# Shaping an antibody interface against acyl carrier protein

Target, a bacterial acyl carrier protein: MTREEVLTLIRTHLADELAIEPGGITVETRFREDLEADSLDLYTLVQELEDTYGVQMSDEQAARILTVGQAVDFVLASGVADREPRT

Starting antibody Fv: VH: EVQLVQSGAEVKKPGESLKISCKGSGYAFAKSALGWVRQMPGKGLEWMGDIDNGESEITYSEKFKVQVTISADKSISTAYLQWSSLKASDTAMYYCARHKSKRHRPGYNYFGYWGQGTLVTVSS VL: DIVMTQTPLSLSVTPGQPASISCRSSQSLVGSYGNTSLHWYLQKPGQSPQLLIYKVSNLRSGVPDRFSGSGSGTDFTLKISRVEAEDVGVYYCSQFLQFPITFGQGTKVEIK

Backbone model:
């Protein structure tokens, strides 16, 4: 998976969840300050990443992810998504 | 890792009560949602109902609304499916499956993780 | 209720050959911003269902690229470019656009 693929997934999730235009979402976008996302909104993103990429994110790790770019970086660093075919 | 572990197989008689469980681990159970899905022997998948812990909301399929009760105990990360009076036609495999809390926009969810299933056999 | 209809209900495929499964919904599954709430699950023999494809065409991580999904509105297709033995099982399409959540009848794929 590429950085652009992960970014696209996160943009699409946020646009759907918050009813906003995906084009305005960049790696510098801050979840709370720029998107007014609350903690439950942020957790739906964590769960989307778990469901699609199989990443595992602790509450402490999630708390440190403040921008879209940080979420992208976390997924890419995990590497878990490329390990298992479908079993 | 995310896991959904269901209670073991049950053999019951018509008229008996039953409560089966689905324990979620490796994720924030209280901010997530679970659906219950029935699979009768040799048949397809049927959604029974849903508990959204993030929104504190329970939704039932009309078919199952008066037949089962869905609940959860967030303190032990466990959801329940319960019958007050089983029928032979309740013989089936029952799955729990996780999806994200509905929040502001319904309709973009899917079942990303499934429990192993609980076989319920109801016979006289 | 949104009715999901799969065809065929059973498919017997020679290993290495393609397979195609059709799913049709009784109403549009398109939501906001063009996303479509159509998902595919595979239930291998003796196992729980598992997510294969979400939102029409997105493969869950770990799903081989011989699987693809396509379609729009009410008509959707899952394709396997070269069927392998591990692909046997029952494939279900499903919508989660609105409650009640509904599934297709399932398509059983087996090797001949």
């Amino acid at each position: 998976m590429t950085r652009e693929e992960v970014l696209t997934l996160i943009r699409t999730h946020l646009a759907d969840e918050l009813a906003i235009e995906p084009g305005g979402i960049t790696v510098e976008t801050r979840f709370r300050e720029d998107l007014e996302a609350d903690s439950l909104d942020l957790y739906t993103l964590v769960q989307e990443l778990e469901d699609t990429y199989g990443v595992q994110m602790s509450d402490e790790q999630a708390a440190r992810i403040l921008t879209v770019g940080q979420a992208v970086d976390f997924v890419l660093a995990s590497g878990v998504a490329d390990r298992e075919p479908r079993t | 890792e995310v896991q959904l572990v269901q209670s073991g197989a049950e053999v019951k008689k018509p008229g008996e009560s039953l409560k089966i469980s689905c324990k979620g681990s490796g994720y924030a159970f209280a901010k997530s949602a679970l659906g219950w899905v029935r699979q009768m022997p040799g048949k397809g998948l049927e959604w029974m109902g849903d508990i959204d812990n993030g929104e504190s909301e329970i939704t039932y399929s009309e078919k199952f609304k008066v037949q089962v009760t869905i609940s959860a105990d967030k303190s032990i990360s466990t959801a329940y499916l319960q019958w007050s009076s089983l029928k032979a036609s309740d013989t089936a495999m029952y799955y729990c499956a996780r999806h994200k809390s509905k929040r502001h926009r319904p309709g973009y969810n899917y079942f990303g993780y499934w429990g192993q299933g609980t076989l319920v056999t109801v016979s006289s | 209720d949104i009715v999901m209809t799969q065809t065929p209900l059973s498919l017997s495929v020679t290993p290495g050959q393609p397979a195609s499964i059709s799913c049709r919904s009784s109403q549009s599954l398109v939501g906001s911003y063009g996303n479509t709430s159509l998902h595919w699950y595979l239930q291998k023999p003796g196992q729980s269902p598992q997510l294969l494809i979400y939102k029409v065409s997105n493969l869950r991580s770990g799903v081989p690229d011989r699987f693809s999904g396509s379609g729009s509105g009410t008509d959707f297709t899952l394709k396997i470019s070269r069927v392998e033995a591990e692909d046997v099982g029952v494939y279900y399409c499903s919508q989660f656009l609105q409650f009640p959540i509904t599934f297709g009848q399932g398509t059983k794929v087996e090797i001949k």

The site was largely helical and rich in acidic residues, including D16, E17, D41, E48 and D51, with nonpolar surface at A19, L40 and Y43. In the starting model, the heavy chain (HC) presented basic CDR-H3 side chains to the acids, while the light chain (LC) lay against the target around A19 and T52.

Antibody residues carry an HC or LC label, and target residues have none. Numbering is sequential along each chain and follows no antibody scheme. All structures and binding effects here were computed, not measured. Each step tested a substitution in the incumbent, the best design up to that point.

## The CDR-H3 base and CDR-L1

The first step, R to N at HC position 98, scored far below the starting design. At the base of CDR-H3, the arginine had rested against Q47 and formed salt bridges with E50 and D51. The variant could not be placed reliably on the target, probably because a short, neutral asparagine cannot replace that charge pairing.

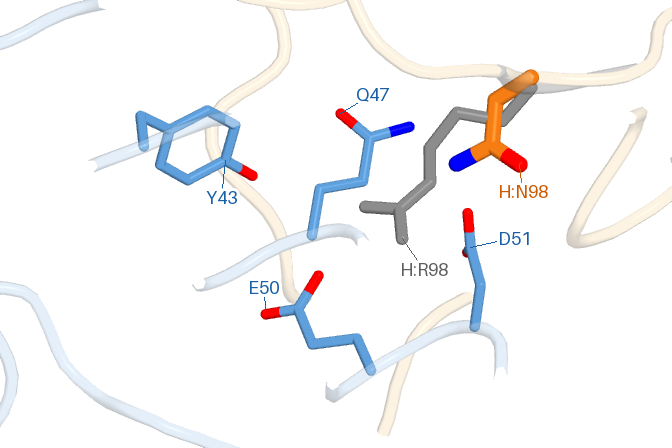
R to N at HC position 98 is overlaid on the earlier pose, with the old side chain gray, the new one orange, and target Y43, Q47, E50 and D51 blue. Dashes in these pictures mark polar contacts in a single prediction; the text follows the consensus of the predictions, so the two can differ.

Changing N to V at LC position 35 was predicted to destabilize the complex greatly. This CDR-L1 asparagine had only grazed T12 and D16, yet valine left the binding geometry uncertain. A branched, nonpolar group may suit those polar neighbors poorly, though such light contacts hardly explain so large a loss.

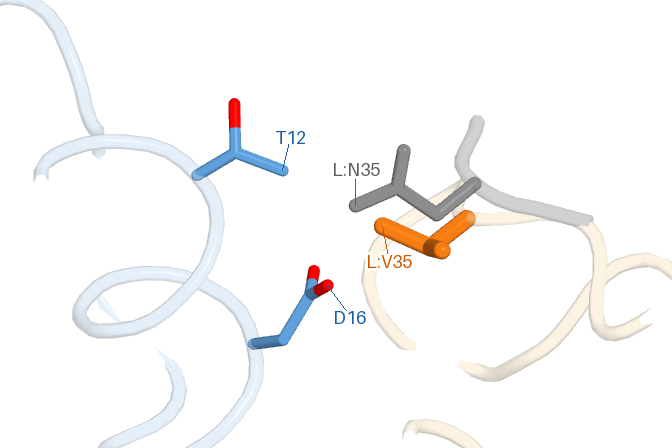
N to V at LC position 35 is overlaid on the earlier pose beside target T12 and D16.

With S to Y at HC position 101, the design scored far below the incumbent. The CDR-H3 serine had sat at the edge of contact with E17, L40, T44 and Q47. No dependable arrangement emerged for tyrosine, suggesting too little room for its ring.

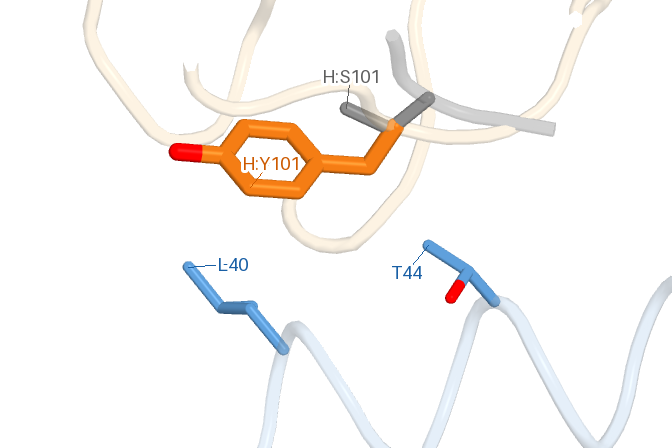
S to Y at HC position 101 is shown with target L40 and T44.

## Around target T52

The substitution Y to T at LC position 54 scored far above the starting design and became the incumbent. This framework tyrosine had leaned on L9 and T52, whereas threonine merely brushed T52. Hydrogen bonds from HC Y113 to the E50 backbone and from LC Y33 to the I20 backbone also disappeared. Lost contacts do not explain the gain, but the large tyrosine may have crowded the interface.

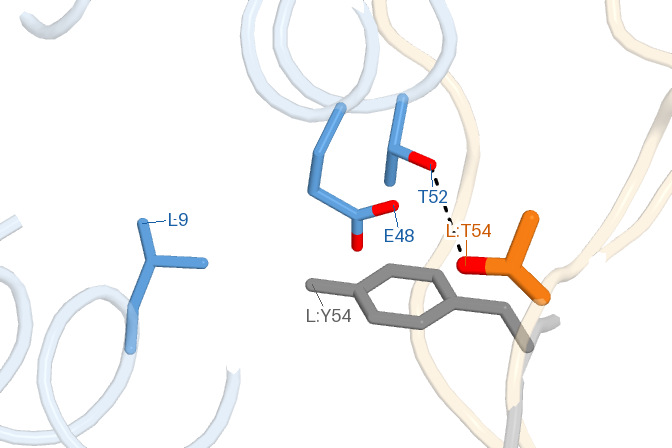
Y to T at LC position 54 is shown with target L9, E48 and T52.

Next came Y to P at HC position 110, which was predicted to destabilize the complex severely. In the new incumbent, this CDR-H3 tyrosine had hydrogen-bonded to E48 and T52 and lain against E48 and D51. The proline variant had no trustworthy placement. Proline lacks the hydroxyl and aromatic face, and it may also have distorted the loop.

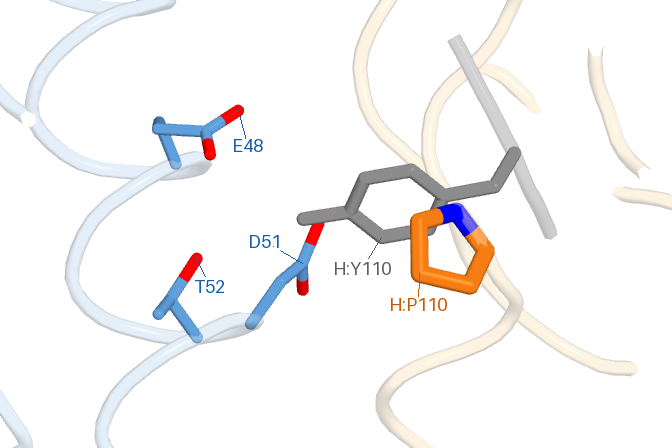
Y to P at HC position 110 is shown with target E48, D51 and T52.

## The HC loops along the helix from S39 to Y53

Replacing G to R at HC position 54 gave a design that scored far below the incumbent. The CDR-H2 glycine had scarcely reached L40. Arginine packed against L40, hydrogen-bonded to its backbone and formed salt bridges with E17 and D41, but the antibody shifted on the target. Making room for these attractive contacts may have cost more than they returned.

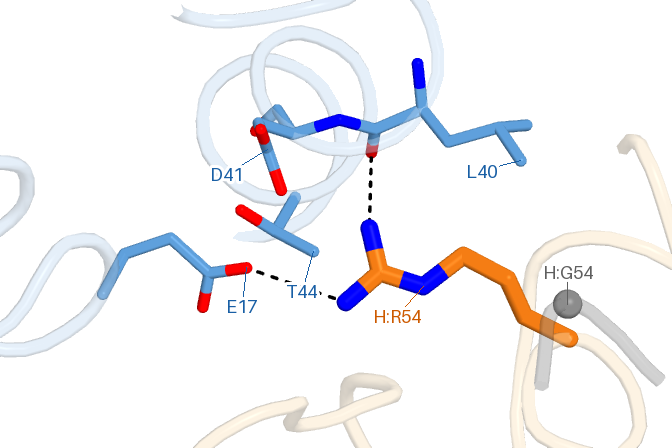
G to R at HC position 54 is shown with target E17, L40, D41 and T44.

A large destabilization was predicted for R to W at HC position 105. The CDR-H3 arginine had made only glancing contact with E17, and tryptophan yielded no well-defined complex. Positive charge may have helped near this acidic surface even without a salt bridge, or the rigid indole may not have fitted.

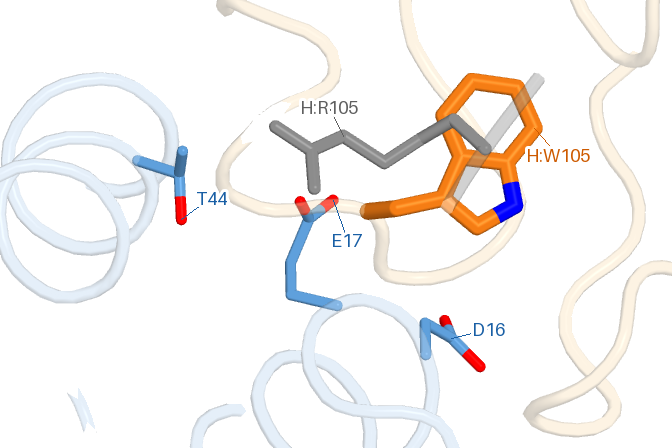
R to W at HC position 105 is overlaid on the earlier pose near target D16, E17 and T44.

The following step, R to Y at HC position 98, scored far below the incumbent. Arginine had still been contacting Q47 and pairing with E50 and D51, while the tyrosine variant could not be positioned with confidence. Since small and large neutral replacements both fared badly, charge and reach probably mattered more than bulk.

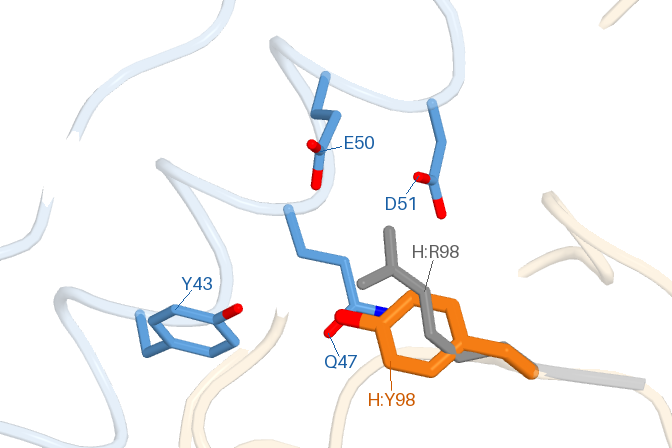
R to Y at HC position 98 is overlaid on the earlier pose with target Y43, Q47, E50 and D51.

In CDR-H1, K to I at HC position 31 was predicted to destabilize the complex strongly. Lysine had lain across both L40 and Y43, but isoleucine kept only Y43. The antibody moved, and LC Y33 lost its packing against I20. Lysine's long, flexible carbon chain apparently spanned this patch better than a shorter, branched one.

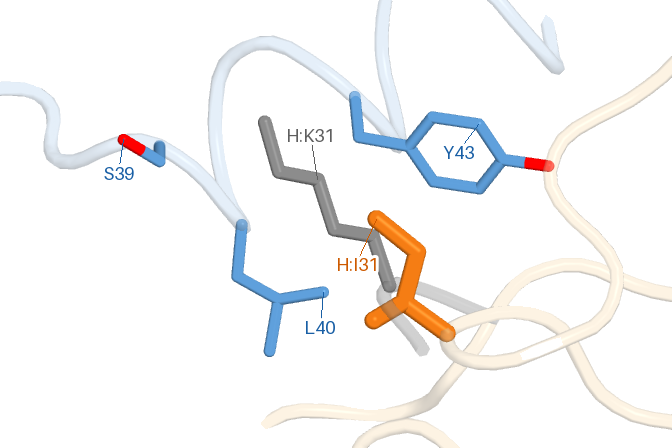
K to I at HC position 31 is shown with target S39, L40 and Y43.

## The CDR-H3 tip near target E17

The substitution K to S at HC position 102 scored above the incumbent and was carried forward. Lysine had made no persistent contact, and serine only skimmed E17. Its neighbors gained hydrogen bonds, however: HC K100 to H13, and HC H104 to the E17 backbone. Removing an unpaired charge from this very basic loop may have helped it settle.

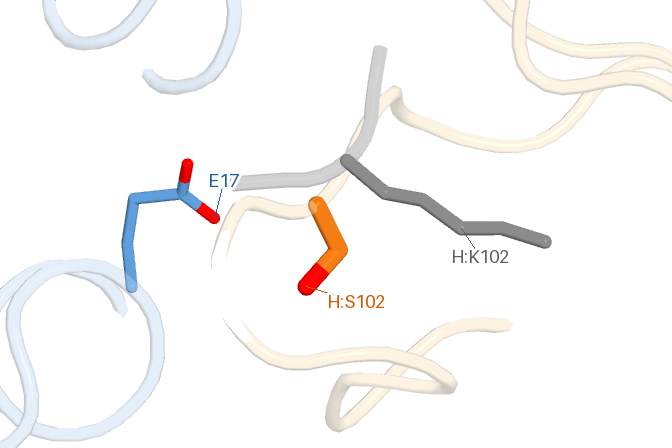
K to S at HC position 102 is shown with target E17.

After H to R at HC position 104, the design scored about level with the incumbent, which was retained. Histidine had bonded to the E17 backbone and touched A19. Arginine bonded to the D16 backbone instead and rested on E17 and A19, while HC S102 gained a hydrogen bond to E17. The two arrangements seemed to be an even trade.

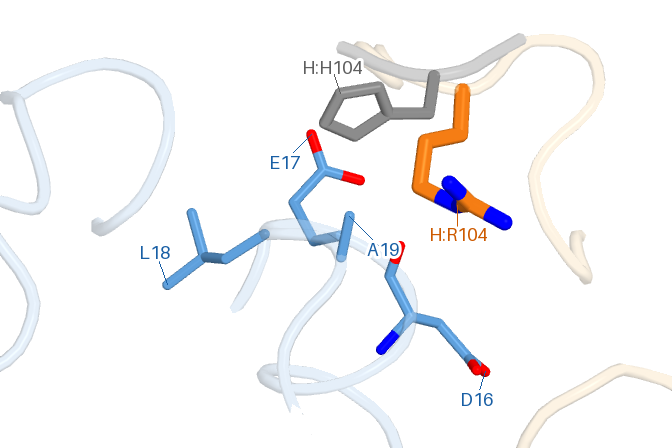
H to R at HC position 104 is shown with target D16, E17, L18 and A19.

## The LC framework and CDR-H2

Changing T to H at LC position 54 was predicted to stabilize the complex, and this variant became the incumbent. Where threonine had hardly met T52, histidine packed against it and formed a hydrogen bond. LC N35 gained a bond to the T12 backbone, although HC R98 lost its salt bridge with E50 and HC Y110 its bond to T52. Histidine may have offered more reach than threonine without the full bulk of tyrosine.

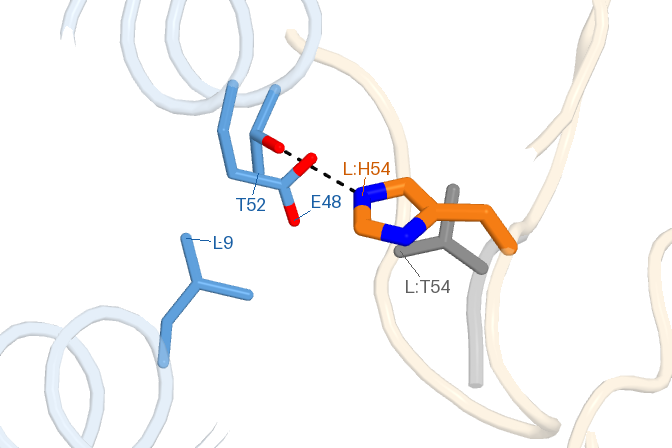
T to H at LC position 54 is shown with target L9, E48 and T52.

Predicted stability was essentially unchanged by E to D at HC position 57, so the incumbent stayed. Neither acid engaged the target consistently from this CDR-H2 position, so shortening the side chain presumably disturbed little.

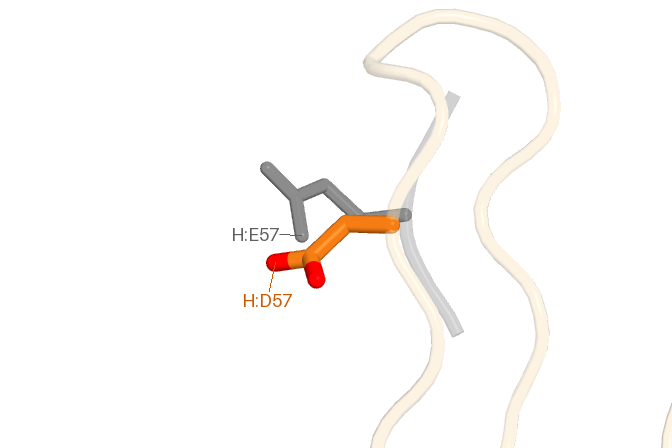
E to D at HC position 57 is shown, with no target residue near enough to draw.

## CDR-H3 against target Q47, E48 and D51

The substitution G to D at HC position 112 scored far below the incumbent. Glycine had been just within reach of D51, and aspartate left the antibody without a reliable placement. Repulsion between carboxylates was a plausible cause, as was crowding where there had been no side chain.

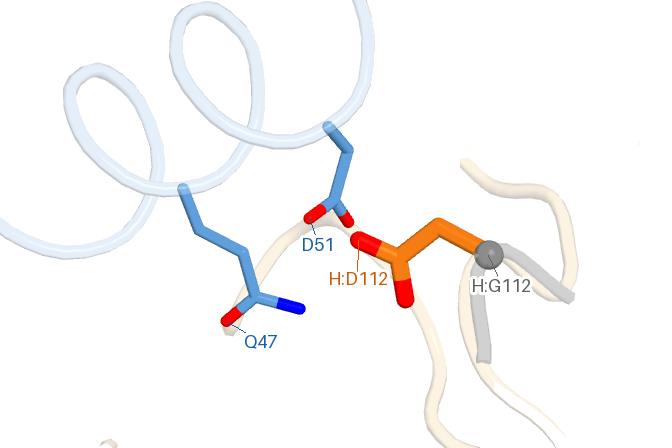
G to D at HC position 112 is overlaid on the earlier pose beside target Q47 and D51.

For K to N at HC position 100, the prediction was a sharply destabilized complex. Lysine had formed a salt bridge with E48, hydrogen-bonded to H13 and lain along H13, Q47 and E48. No convincing bound model was obtained with asparagine, which probably lacked the length and charge for these roles.

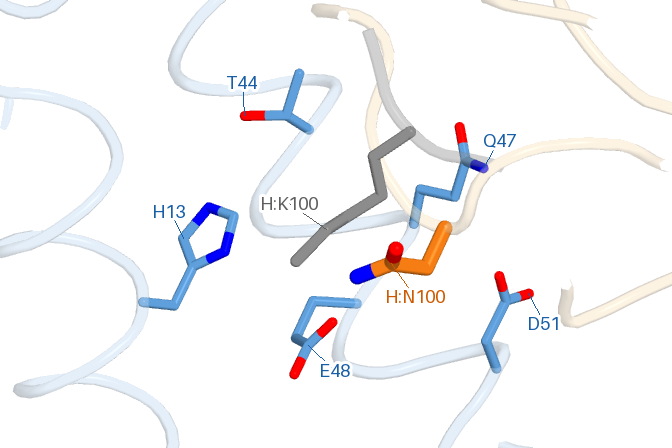
K to N at HC position 100 is overlaid on the earlier pose with target H13, T44, Q47, E48 and D51.

## The whole interface

The best design scored far above the start. Its net substitutions were K to S at HC position 102 and Y to H at LC position 54, the latter by way of threonine.

Its sequence: VH: EVQLVQSGAEVKKPGESLKISCKGSGYAFAKSALGWVRQMPGKGLEWMGDIDNGESEITYSEKFKVQVTISADKSISTAYLQWSSLKASDTAMYYCARHKSSRHRPGYNYFGYWGQGTLVTVSS VL: DIVMTQTPLSLSVTPGQPASISCRSSQSLVGSYGNTSLHWYLQKPGQSPQLLIHKVSNLRSGVPDRFSGSGSGTDFTLKISRVEAEDVGVYYCSQFLQFPITFGQGTKVEIK

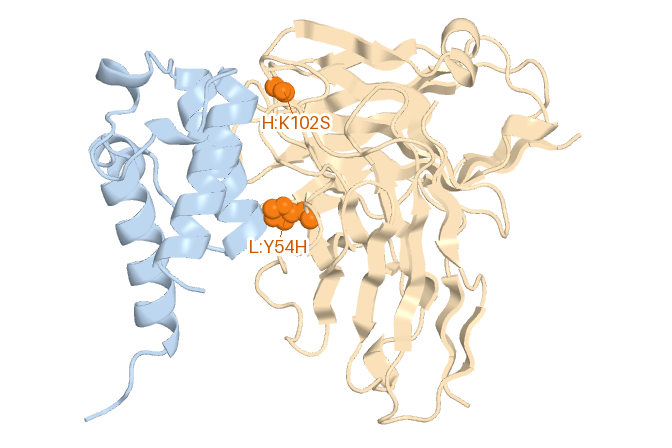
The final complex is shown with the target pale blue, the antibody pale orange and the side chains that differ from the start as orange spheres.

In this confidently modelled interface, the predictions favored long, basic side chains facing the target's acids, above all HC R98 at D51 and HC K100 at E48. HC R103 paired similarly with D38 and D41 but was never varied. They also favored tyrosine at HC 110 against E48 and D51, a flexible lysine at HC 31 across L40 and Y43, a polar asparagine at LC 35 beside T12 and D16, and a medium-sized hydrogen-bonding histidine at LC 54 against T52.

Small residues were preferred at HC 54, 101, 102 and 112, whereas HC 57 and 104 tolerated the alternatives tried. The predictions disfavored tyrosine at LC 54, tryptophan for arginine at HC 105, proline at HC 110 and an acid next to D51. Even against this acidic target, they favored well-placed positive charge over simply having more of it.